# A nanobody against a thioredoxin domain-containing protein

The starting design is a nanobody that sits against a thioredoxin domain-containing protein, using its framework as well as its three CDR loops. All structures and binding effects described here come from computed models of the complex, not from measurement.

Target: MSGTTTVARKRTTRKTLLEPTSRETAEKYQAPRLEIPVTAERDHIEGPVNASLTLVEYGDYQCPYCGAAYPEVKKVQKELGSELRFVFRNFPLTNMHEHAMNAAETAEAASTQGKFWPMHDFLYEHQAALGDPSVALGYAKKLGLDTQRFEREIAQHMYQKRIKDDFMGGVRSGVNGTPTFYVNGVRHDEDAVAKALIEALNHTK

Starting nanobody: QVQLQESGGGLVQPGGSLRLSCAASGSIESYAGLGWYRQPPGKQREWVATILHDGSTIYADSVKGRFAISRDNAKNTVYLQMNDLKPEDTAVYYCNAFRERDSSWGQGTQVTVSS

Structure prediction before any mutation:
């Protein structure tokens, strides 16, 4: 996905393709902004709620590109420490990924028992097992969750509305693929690798 | 994967209507969403409307009630009906189809709203 216009490129220099090279180019560039604000009341936040840097991901637990981005986000969190809050929002591509909704529901069910982030991490670390509900259940037992509640809530689709609200909010923000990252509220249109994310976060202070 | 081509743009007076079409080179049924974006002069591309695989539609606040997105799967075509056009609707309009990471864009069609 490109955050730039589809107007034909007239420049021939390689430096122009990598960064703004003029005041005019830099002044005209305005990457899309996050439409749905981050709030502690609704969002899953890892790191200090009042951190100066914010990274939002719209993601799908079954998406292999989100799986590839997962370790990069961990590197970003390690590098930036307490200066960063990370926010994950659901964007399950259910027409393509038959287990994506169930995985999102699994993380949300764990969330209401205080274990969103351990389950979130587990789901990405075990993407190949998403079609086997006994795997996440086993981990829920290891985490000490009320597993009868956990299973019941997932079977009853108790969190589908929240997940669909995340999805619709993502569409309103211009999300049209996974993963999509917002760096301090501005969509990150470059590679989702740790170096690029850290540079973007530090650039926007 | 699919190739997209927009058409139907043009010059129109404020209050007028236009219907944009986006023809796809193949089936659009497998895509998670089909959408319209626009780039006003000197500004970033902004989202306008999306129709999802399940048929539900979502609109930017600035166009809600004036624009309608639709699709015809048999013709592999996405439409944007634009009514009550305003000068601020002037932009190049782009069609987009997205799945996972792969997102297809058209070349754009110019809409100019001017008295």
């Amino acid at each position: 996905m490109s955050g730039t216009t589809t107007v034909a490129r007239k420049r021939t220099t390689r430096k122009t393709l990598l960064e703004p090279t003029s005041r005019e180019t830099a002044e005209k560039y305005q990457a899309p902004r996050l439409e749905i604000p981050v709030t502690a009341e609704r969002d899953h936040i890892e790191g200090p709620v009042n951190a100066s840097l914010t990274l939002v991901e719209y993601g799908d637990y079954q998406c292999p590109y989100c799986g590839a981005a997962y370790p990069e986000v961990k590197k970003v969190q390690k590098e930036l420490g307490s200066e960063l809050r990370f926010v994950f929002r659901n964007f399950p591509l259910t027409n393509m990924h038959e287990h994506a909704m169930n995985a999102a529901e699994t993380a949300e069910a764990a969330s209401t028992q205080g274990k969103f982030w351990p389950m979130h991490d587990f789901l990405y670390e075990h993407q190949a097992a998403l079609g086997d509900p006994s795997v996440a259940l086993g981990y829920a037992k290891k985490l000490g969750l009320d597993t009868q509640r956990f299973e019941r809530e997932i079977a009853q689709h108790m969190y589908q509305k929240r997940i669909k609200d995340d999805f619709m909010g993502g569409v309103r923000s211009g999300v049209n693929g996974t993963p999509t990252f917002y760096v301090n509220g501005v969509r990150h249109d470059e590679d989702a690798v740790a170096k690029a994310l850290i540079e973007a976060l530090n650039h926007t202070k | 994967q699919v190739q997209l081509q927009e058409s139907g743009g043009g010059l129109v007076q404020p209050g007028g209507s236009l219907r944009l079409s986006c023809a796809a080179s193949g089936s659009i049924e497998s895509y998670a969403g089909l959408g319209w974006y626009r780039q006003p002069p000197g500004k970033q591309r902004e989202w306008v409307a999306t129709i999802l695989h399940d048929g539900s539609t979502i609109y930017a606040d600035s166009v809600k009630g004036r624009f309608a997105i639709s699709r015809d799967n048999a013709k592999n075509t996405v439409y944007l009906q634009m009514n009550d056009l305003k000068p601020e609707d002037t932009a190049v309009y782009y069609c987009n189809a997205f799945r996972e990471r792969d997102s297809s864009w058209g070349q754009g069609t110019q809409v100019t709203v001017s008295s």

Numbering is sequential along each chain and follows no antibody scheme. In CDR3, Glu100 lies among target Cys63, Pro64, Tyr65, Leu93, Met96 and His97, hydrogen bonding to that histidine and pairing its backbone with target Thr178. Nearby, binder Phe98 rests on target Phe91 and Asn176, binder Arg99 on target Met96, and binder Arg101 on target Tyr65.

The nanobody's Trp47, Thr50, Leu52 and Ile58 cover a target helix bearing Phe167, Met168, Val171 and Arg172, with binder Asp61 forming a salt bridge to the arginine. Binder Ser30 and His53 meet target Asn95, while framework Gln44 reaches target Gln30 and Ala31.

## CDR3 beside target Tyr65

Round 1 tries Arg101Val, and the predicted effect on binding is strongly unfavorable. The arginine lies against target Tyr65, whereas the valine variant cannot be placed reliably on the target. A short, branched side chain probably lacks the reach to lie along that ring. The starting design remains the parent sequence, the best so far and the one on which the next variant is built.

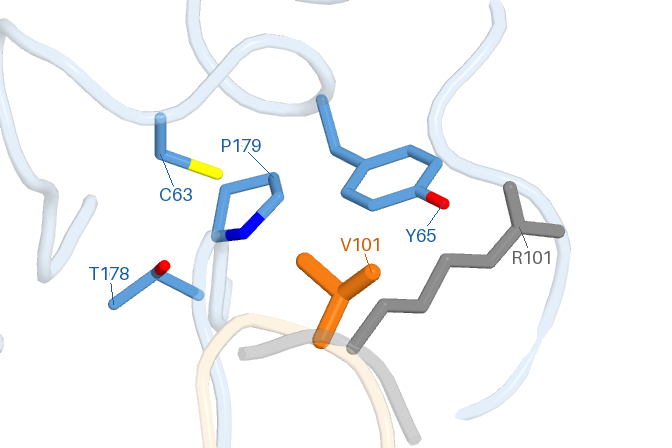
Arg101Val laid onto the earlier pose, with the old side chain gray, the new one orange, and target Cys63, Tyr65, Thr178 and Pro179 blue. Here and below, any dashes link polar atoms that lie close in one sampled model; the discussion ignores those that don't recur across predictions.

## The target helix and its neighboring loops

Round 2 combines Tyr31Ile and Leu52Phe. Here the pair sharply lowers predicted binding. In the parent sequence, Tyr31 only grazes target Asn95, while Leu52 sits against target Phe167. The variant has no dependable pose, so its contacts cannot tell us which substitution matters.

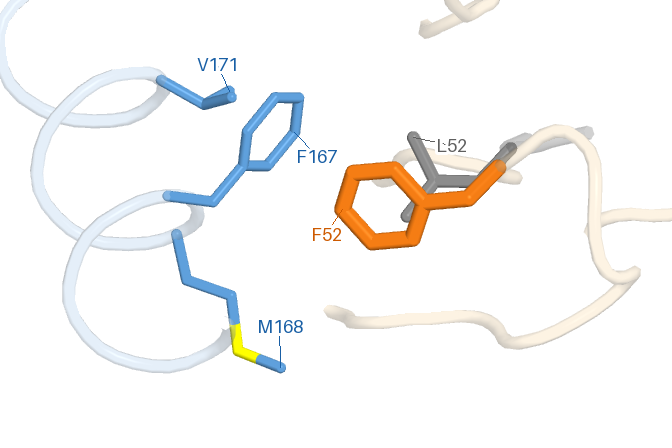
Leu52Phe with target Phe167, Met168 and Val171.

In round 3, our model suggests that Leu52Tyr with Arg99Thr greatly hinders recognition of the target. A larger ring replaces the leucine on target Phe167, and a short side chain replaces the arginine on target Met96. Crowding or lost reach could each contribute, but no trustworthy complex emerges to show either.

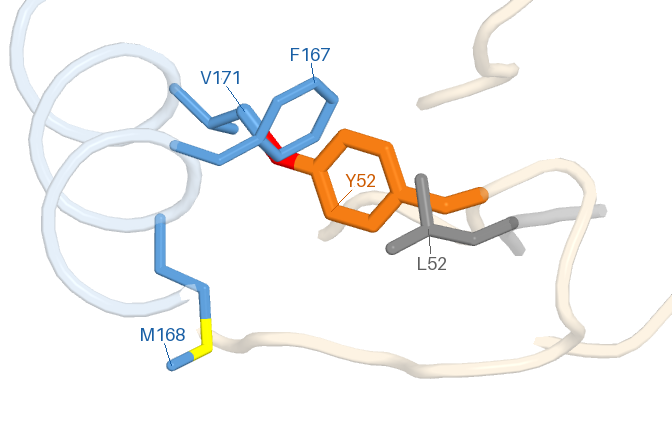
Leu52Tyr with target Phe167, Met168 and Val171.

Round 4 makes Thr50Ser alone, and the prediction is unfavorable. Threonine packs against target Val171, which serine scarcely reaches. Since serine keeps the hydroxyl and lacks only the methyl group, that small nonpolar contact appears to be worth having.

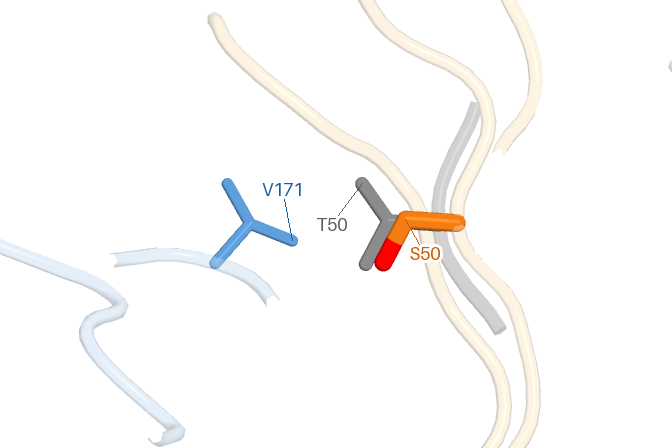
Thr50Ser beside target Val171.

Round 5 pairs Tyr31Asp with Phe98Gln. Here computed binding falls steeply, and the nanobody finds no convincing position. The substitutions add a charge near target Asn95 and remove the ring that meets target Phe91 and Asn176. Lost aromatic packing is a plausible cause, although the aspartate may share the blame.

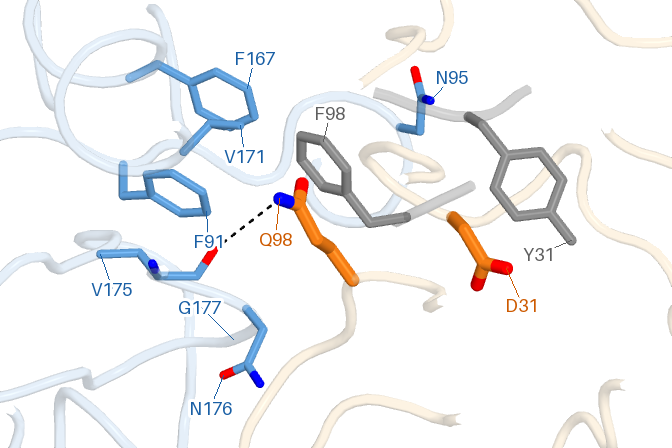
Phe98Gln and Tyr31Asp with target Phe91, Asn95 and Asn176.

For round 6, our model suggests that Ser56Arg hinders recognition. The serine has no steady partner, and the arginine only brushes target Lys164 and Met168. The nanobody shifts, and its Asp61 loses the salt bridge to target Arg172. A long cation may be poorly suited to the neighborhood of that lysine.

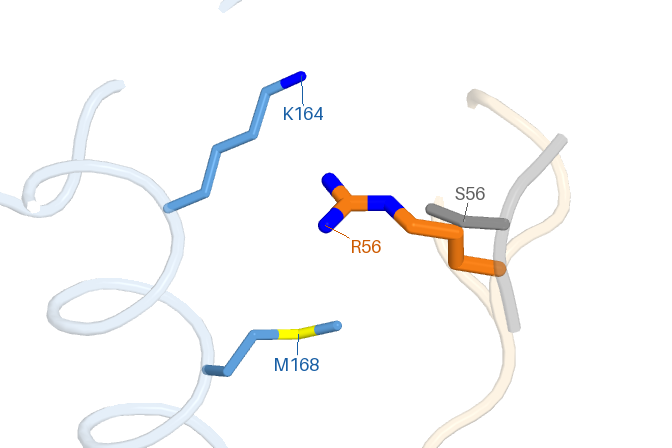
Ser56Arg with target Lys164 and Met168.

Round 7 brings Leu52Arg, Phe98Leu and Arg99Glu together, with a very unfavorable predicted result. This puts a charge opposite target Phe167, removes the ring beside target Phe91 and reverses the charge next to target Met96. Any of these could disturb nonpolar packing, and without a reliable pose we cannot choose among them.

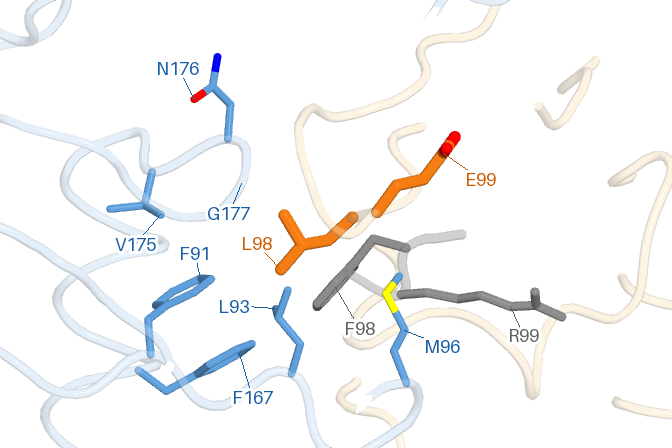
Phe98Leu and Arg99Glu with target Phe91, Leu93, Met96 and Asn176.

Round 8 introduces Ala32Tyr, Thr50Ile and Arg101Tyr. Here the set lowers modelled binding by a wide margin. In the parent sequence, Ala32 lightly touches target Leu93 and Asn95, Thr50 meets target Val171, and Arg101 meets target Tyr65. There may be too little room for a ring in place of the alanine, but the variant's placement is uncertain and no substitution is isolated.

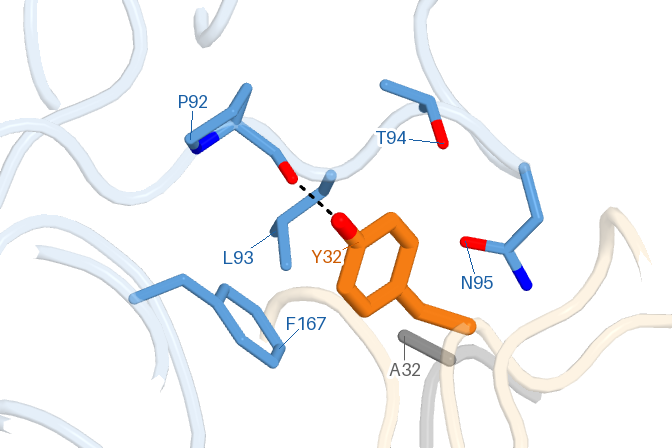
Ala32Tyr with target Pro92, Leu93, Thr94, Asn95 and Phe167.

## CDR3 along the target's Asn176 loop

In round 9, our model suggests that Tyr31Phe, Arg101Lys and Asp102Pro together enhance recognition of the target. Binder Phe31 makes a backbone hydrogen bond to target Asn95, and the lysine keeps the contact with target Tyr65. The proline settles against target Gly177 and Pro179, where the aspartate had no consistent partner.

The pose also moves. Binder Tyr37 gains contact with target Gly174, binder Phe98 reaches target Val171, and binder Arg99 pairs its backbone with target Asn176 while leaving target Met96. The salt bridge from binder Asp61 is lost. Proline may hold CDR3 in a shape that suits the target loop, though the credit belongs to the set. All three substitutions enter the parent sequence.

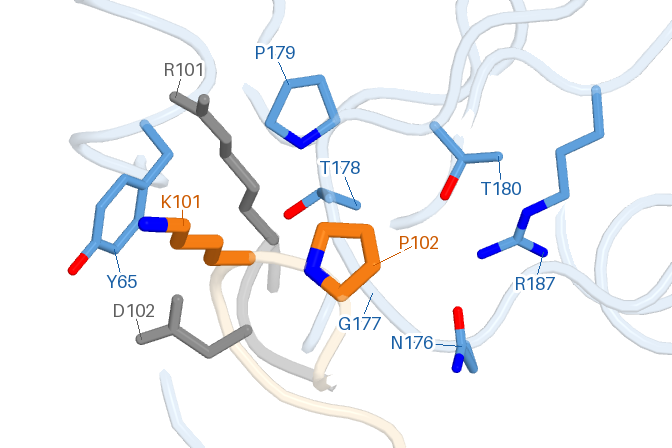
Asp102Pro and Arg101Lys, with the old binder laid onto the new pose, near target Tyr65, Asn176, Gly177 and Pro179.

Round 10 tries Ala97Thr, Phe98Lys and Arg99Tyr, and the prediction is strongly unfavorable. In the parent sequence, Ala97 skims target Asn176, Phe98 lies on target Val171 and Asn176, and Arg99 pairs its backbone with target Asn176 and Thr178. The variant yields no credible pose. Burying a lysine in place of the ring could be costly, but its neighbors change too.

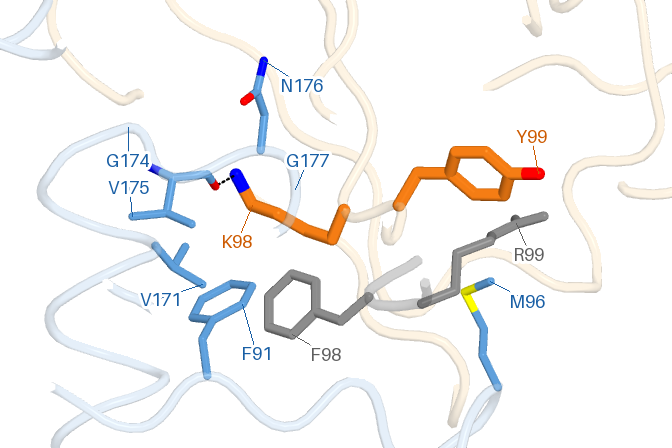
Phe98Lys and Arg99Tyr with target Phe91, Met96, Val171 and Asn176.

Round 11 combines Glu100Tyr and Lys101Thr. Here the pair lowers predicted binding. The tyrosine keeps much of the glutamate's packing and the hydrogen bond to target His97, but loses target Cys63. The threonine only grazes target Tyr65, and binder Tyr37 leaves target Gly174. Backbone hydrogen bonds from binder Tyr100 to target Thr178 and from binder Ala32 to target Asn95 apparently do not compensate.

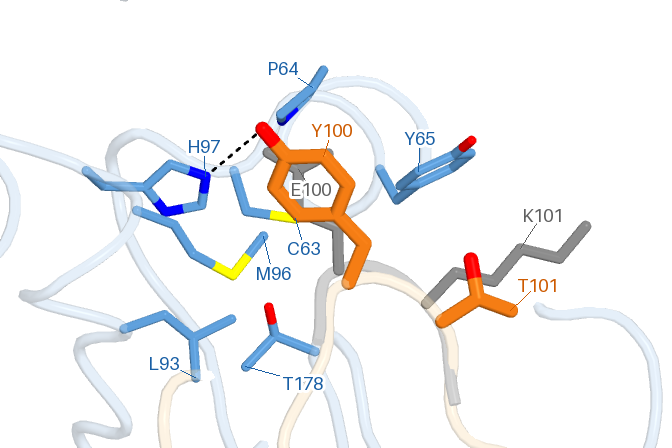
Glu100Tyr and Lys101Thr with target Cys63, Tyr65, His97 and Thr178.

In round 12, our model suggests that Phe98Trp enhances recognition. The phenylalanine lies on target Val171 and Asn176, whereas the tryptophan lies on target Phe91 and Asn176. Binder Arg99 regains target Met96 but gives up its backbone bonds to target Asn176 and Thr178, and binder Pro102 leaves target Gly177. The broader indole probably fills this site well enough to outweigh those losses. Trp98 joins the parent sequence.

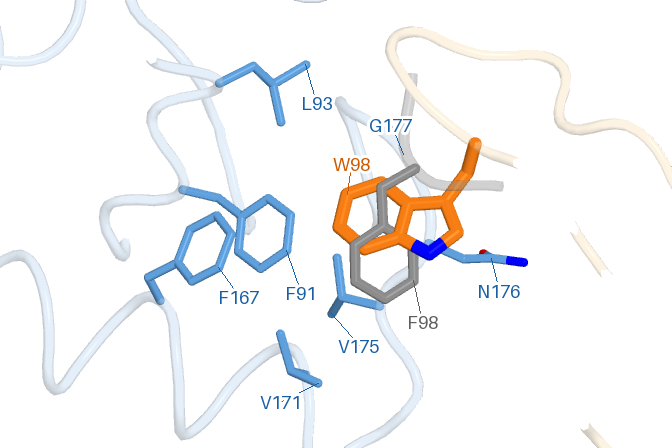
Phe98Trp among target Phe91, Leu93, Phe167, Val171 and Asn176.

Round 13 pairs Thr50Ser with Glu100Val, and the computed effect is very unfavorable. Serine again falls nearly out of reach of target Val171. Valine touches target Tyr65 and His97 and pairs its backbone with target Thr178, but it loses the hydrogen bond to the histidine and the packing against target Cys63, Pro64 and Met96. The pose shifts, bringing binder Trp98 to target Val171 and Val175 and taking binder Arg99 off target Met96. The drop exceeds that for Thr50Ser alone, which implicates the valine, although the parent sequence has changed since then.

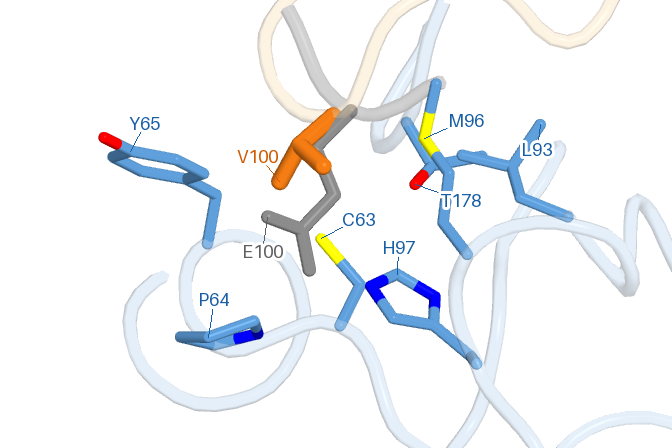
Glu100Val with target Cys63, Pro64, Tyr65, Met96 and His97.

## Around target Met168 and the edge of CDR3

Round 14 makes Ile58Glu. Here the substitution lowers expected binding. Isoleucine spans target Met168 and Val171, while glutamate keeps only the methionine. As the nanobody moves, its Tyr37, Trp47 and Trp98 gain contacts on the helix, but its Arg99 and Glu100 lose target Met96 and Cys63, respectively. A carboxylate seems a poor cover for this nonpolar patch.

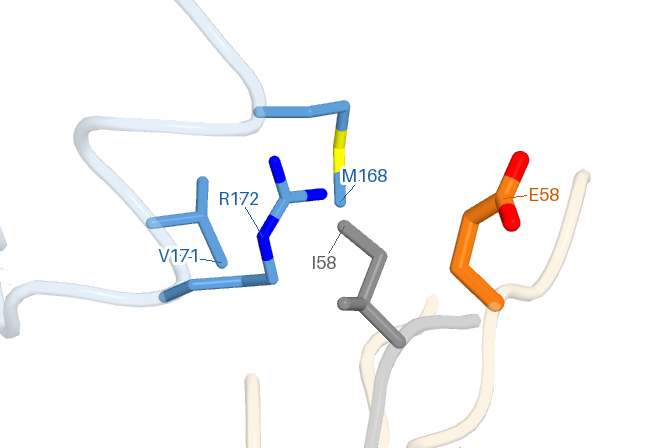
Ile58Glu with target Met168, Val171 and Arg172.

For round 15, our model suggests that Ser56Ile with Lys101Arg has little effect on recognition. The isoleucine just reaches target Met168. The lysine by now only brushes target Tyr65, Thr178 and Pro179, whereas arginine lies on target Gly177 and Thr178 and hydrogen bonds to the backbone of target Thr178, Pro179 and Asp189. It also approaches target Arg187, and repulsion between the like charges may cancel those gains. The parent sequence is unchanged.

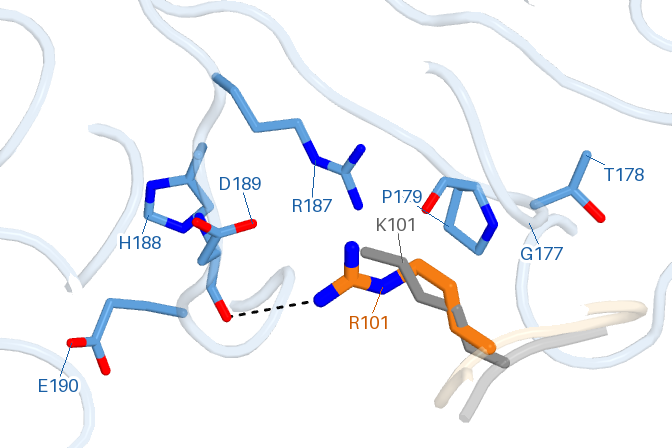
Lys101Arg with target Gly177, Thr178, Pro179, Arg187 and Asp189.

Round 16 introduces Leu52Phe, Ile58Asn and Ser103Tyr, and the prediction is unfavorable. In a shifted pose, binder residue 52 trades target Phe167 for Met168, and the asparagine loses most of the isoleucine's hold on the helix. The tyrosine engages target Asn176, which the serine only grazed, as well as target Arg187. However, binder Thr50 leaves target Val171 and binder Glu100 leaves target Cys63. The lost packing may outweigh what is added.

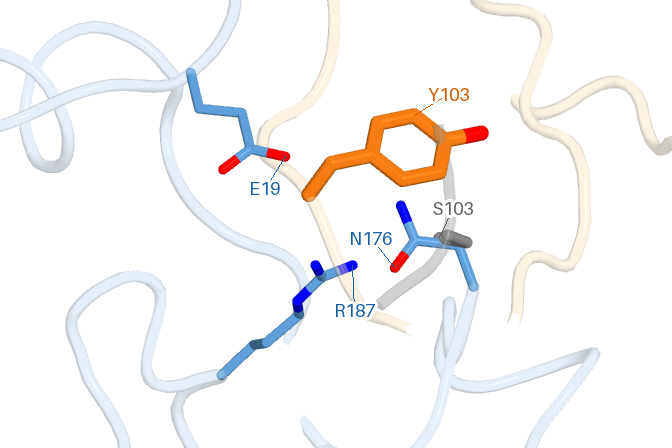
Ser103Tyr, with the old binder laid onto the new pose, near target Glu19, Asn176 and Arg187.

Round 17 combines Leu34Ile and Ser56Thr. Here the pair raises predicted binding. Binder residue 34 makes no steady contact with the target in either form, the threonine lightly touches target Met168, and binder Glu100 picks up target Leu93. These small changes do not clearly explain the gain, though repacking within the nanobody is possible. Both substitutions are kept.

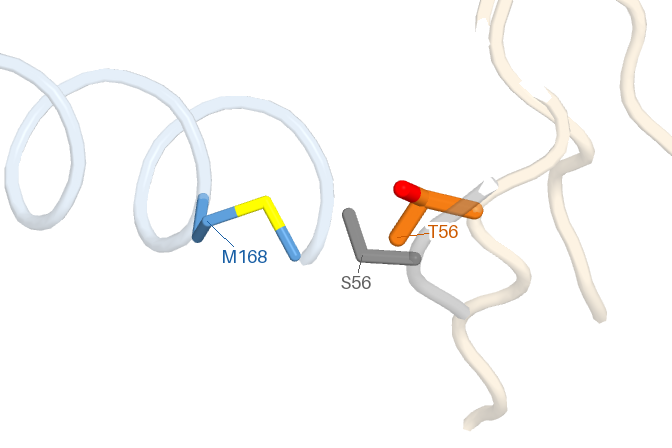
Ser56Thr beside target Met168.

## The whole interface

The best design carries Tyr31Phe, Leu34Ile, Ser56Thr, Phe98Trp, Arg101Lys and Asp102Pro. It is predicted to bind far better than the starting design, and its interface is modelled with confidence.

Final nanobody: QVQLQESGGGLVQPGGSLRLSCAASGSIESFAGIGWYRQPPGKQREWVATILHDGTTIYADSVKGRFAISRDNAKNTVYLQMNDLKPEDTAVYYCNAWREKPSSWGQGTQVTVSS

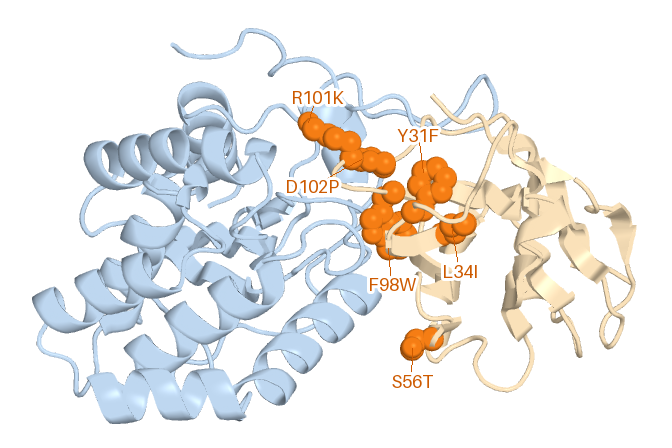
The final complex, with the target pale blue, the binder pale orange, and side chains that differ from the start as orange spheres.

The predictions favor a large aromatic residue at binder position 98, beside target Asn176, where tryptophan gives the only gain traced to a single substitution. They also favor keeping binder Glu100, which reaches target Cys63 and hydrogen bonds to target His97, followed by a long, basic side chain at 101. Binder Phe31, Lys101 and Pro102 are supported as a group, as are Ile34 and Thr56.

Against the target helix, the models prefer modest nonpolar surfaces: the methyl of binder Thr50 on target Val171, and binder Ile58 across target Met168 and Val171. Binder Leu52 on target Phe167 also looks worth keeping, although it is only ever replaced alongside other residues. The predictions argue against valine at binder position 101, serine at 50, arginine at 56 and glutamate at 58, and, less directly, against nonaromatic residues at 98.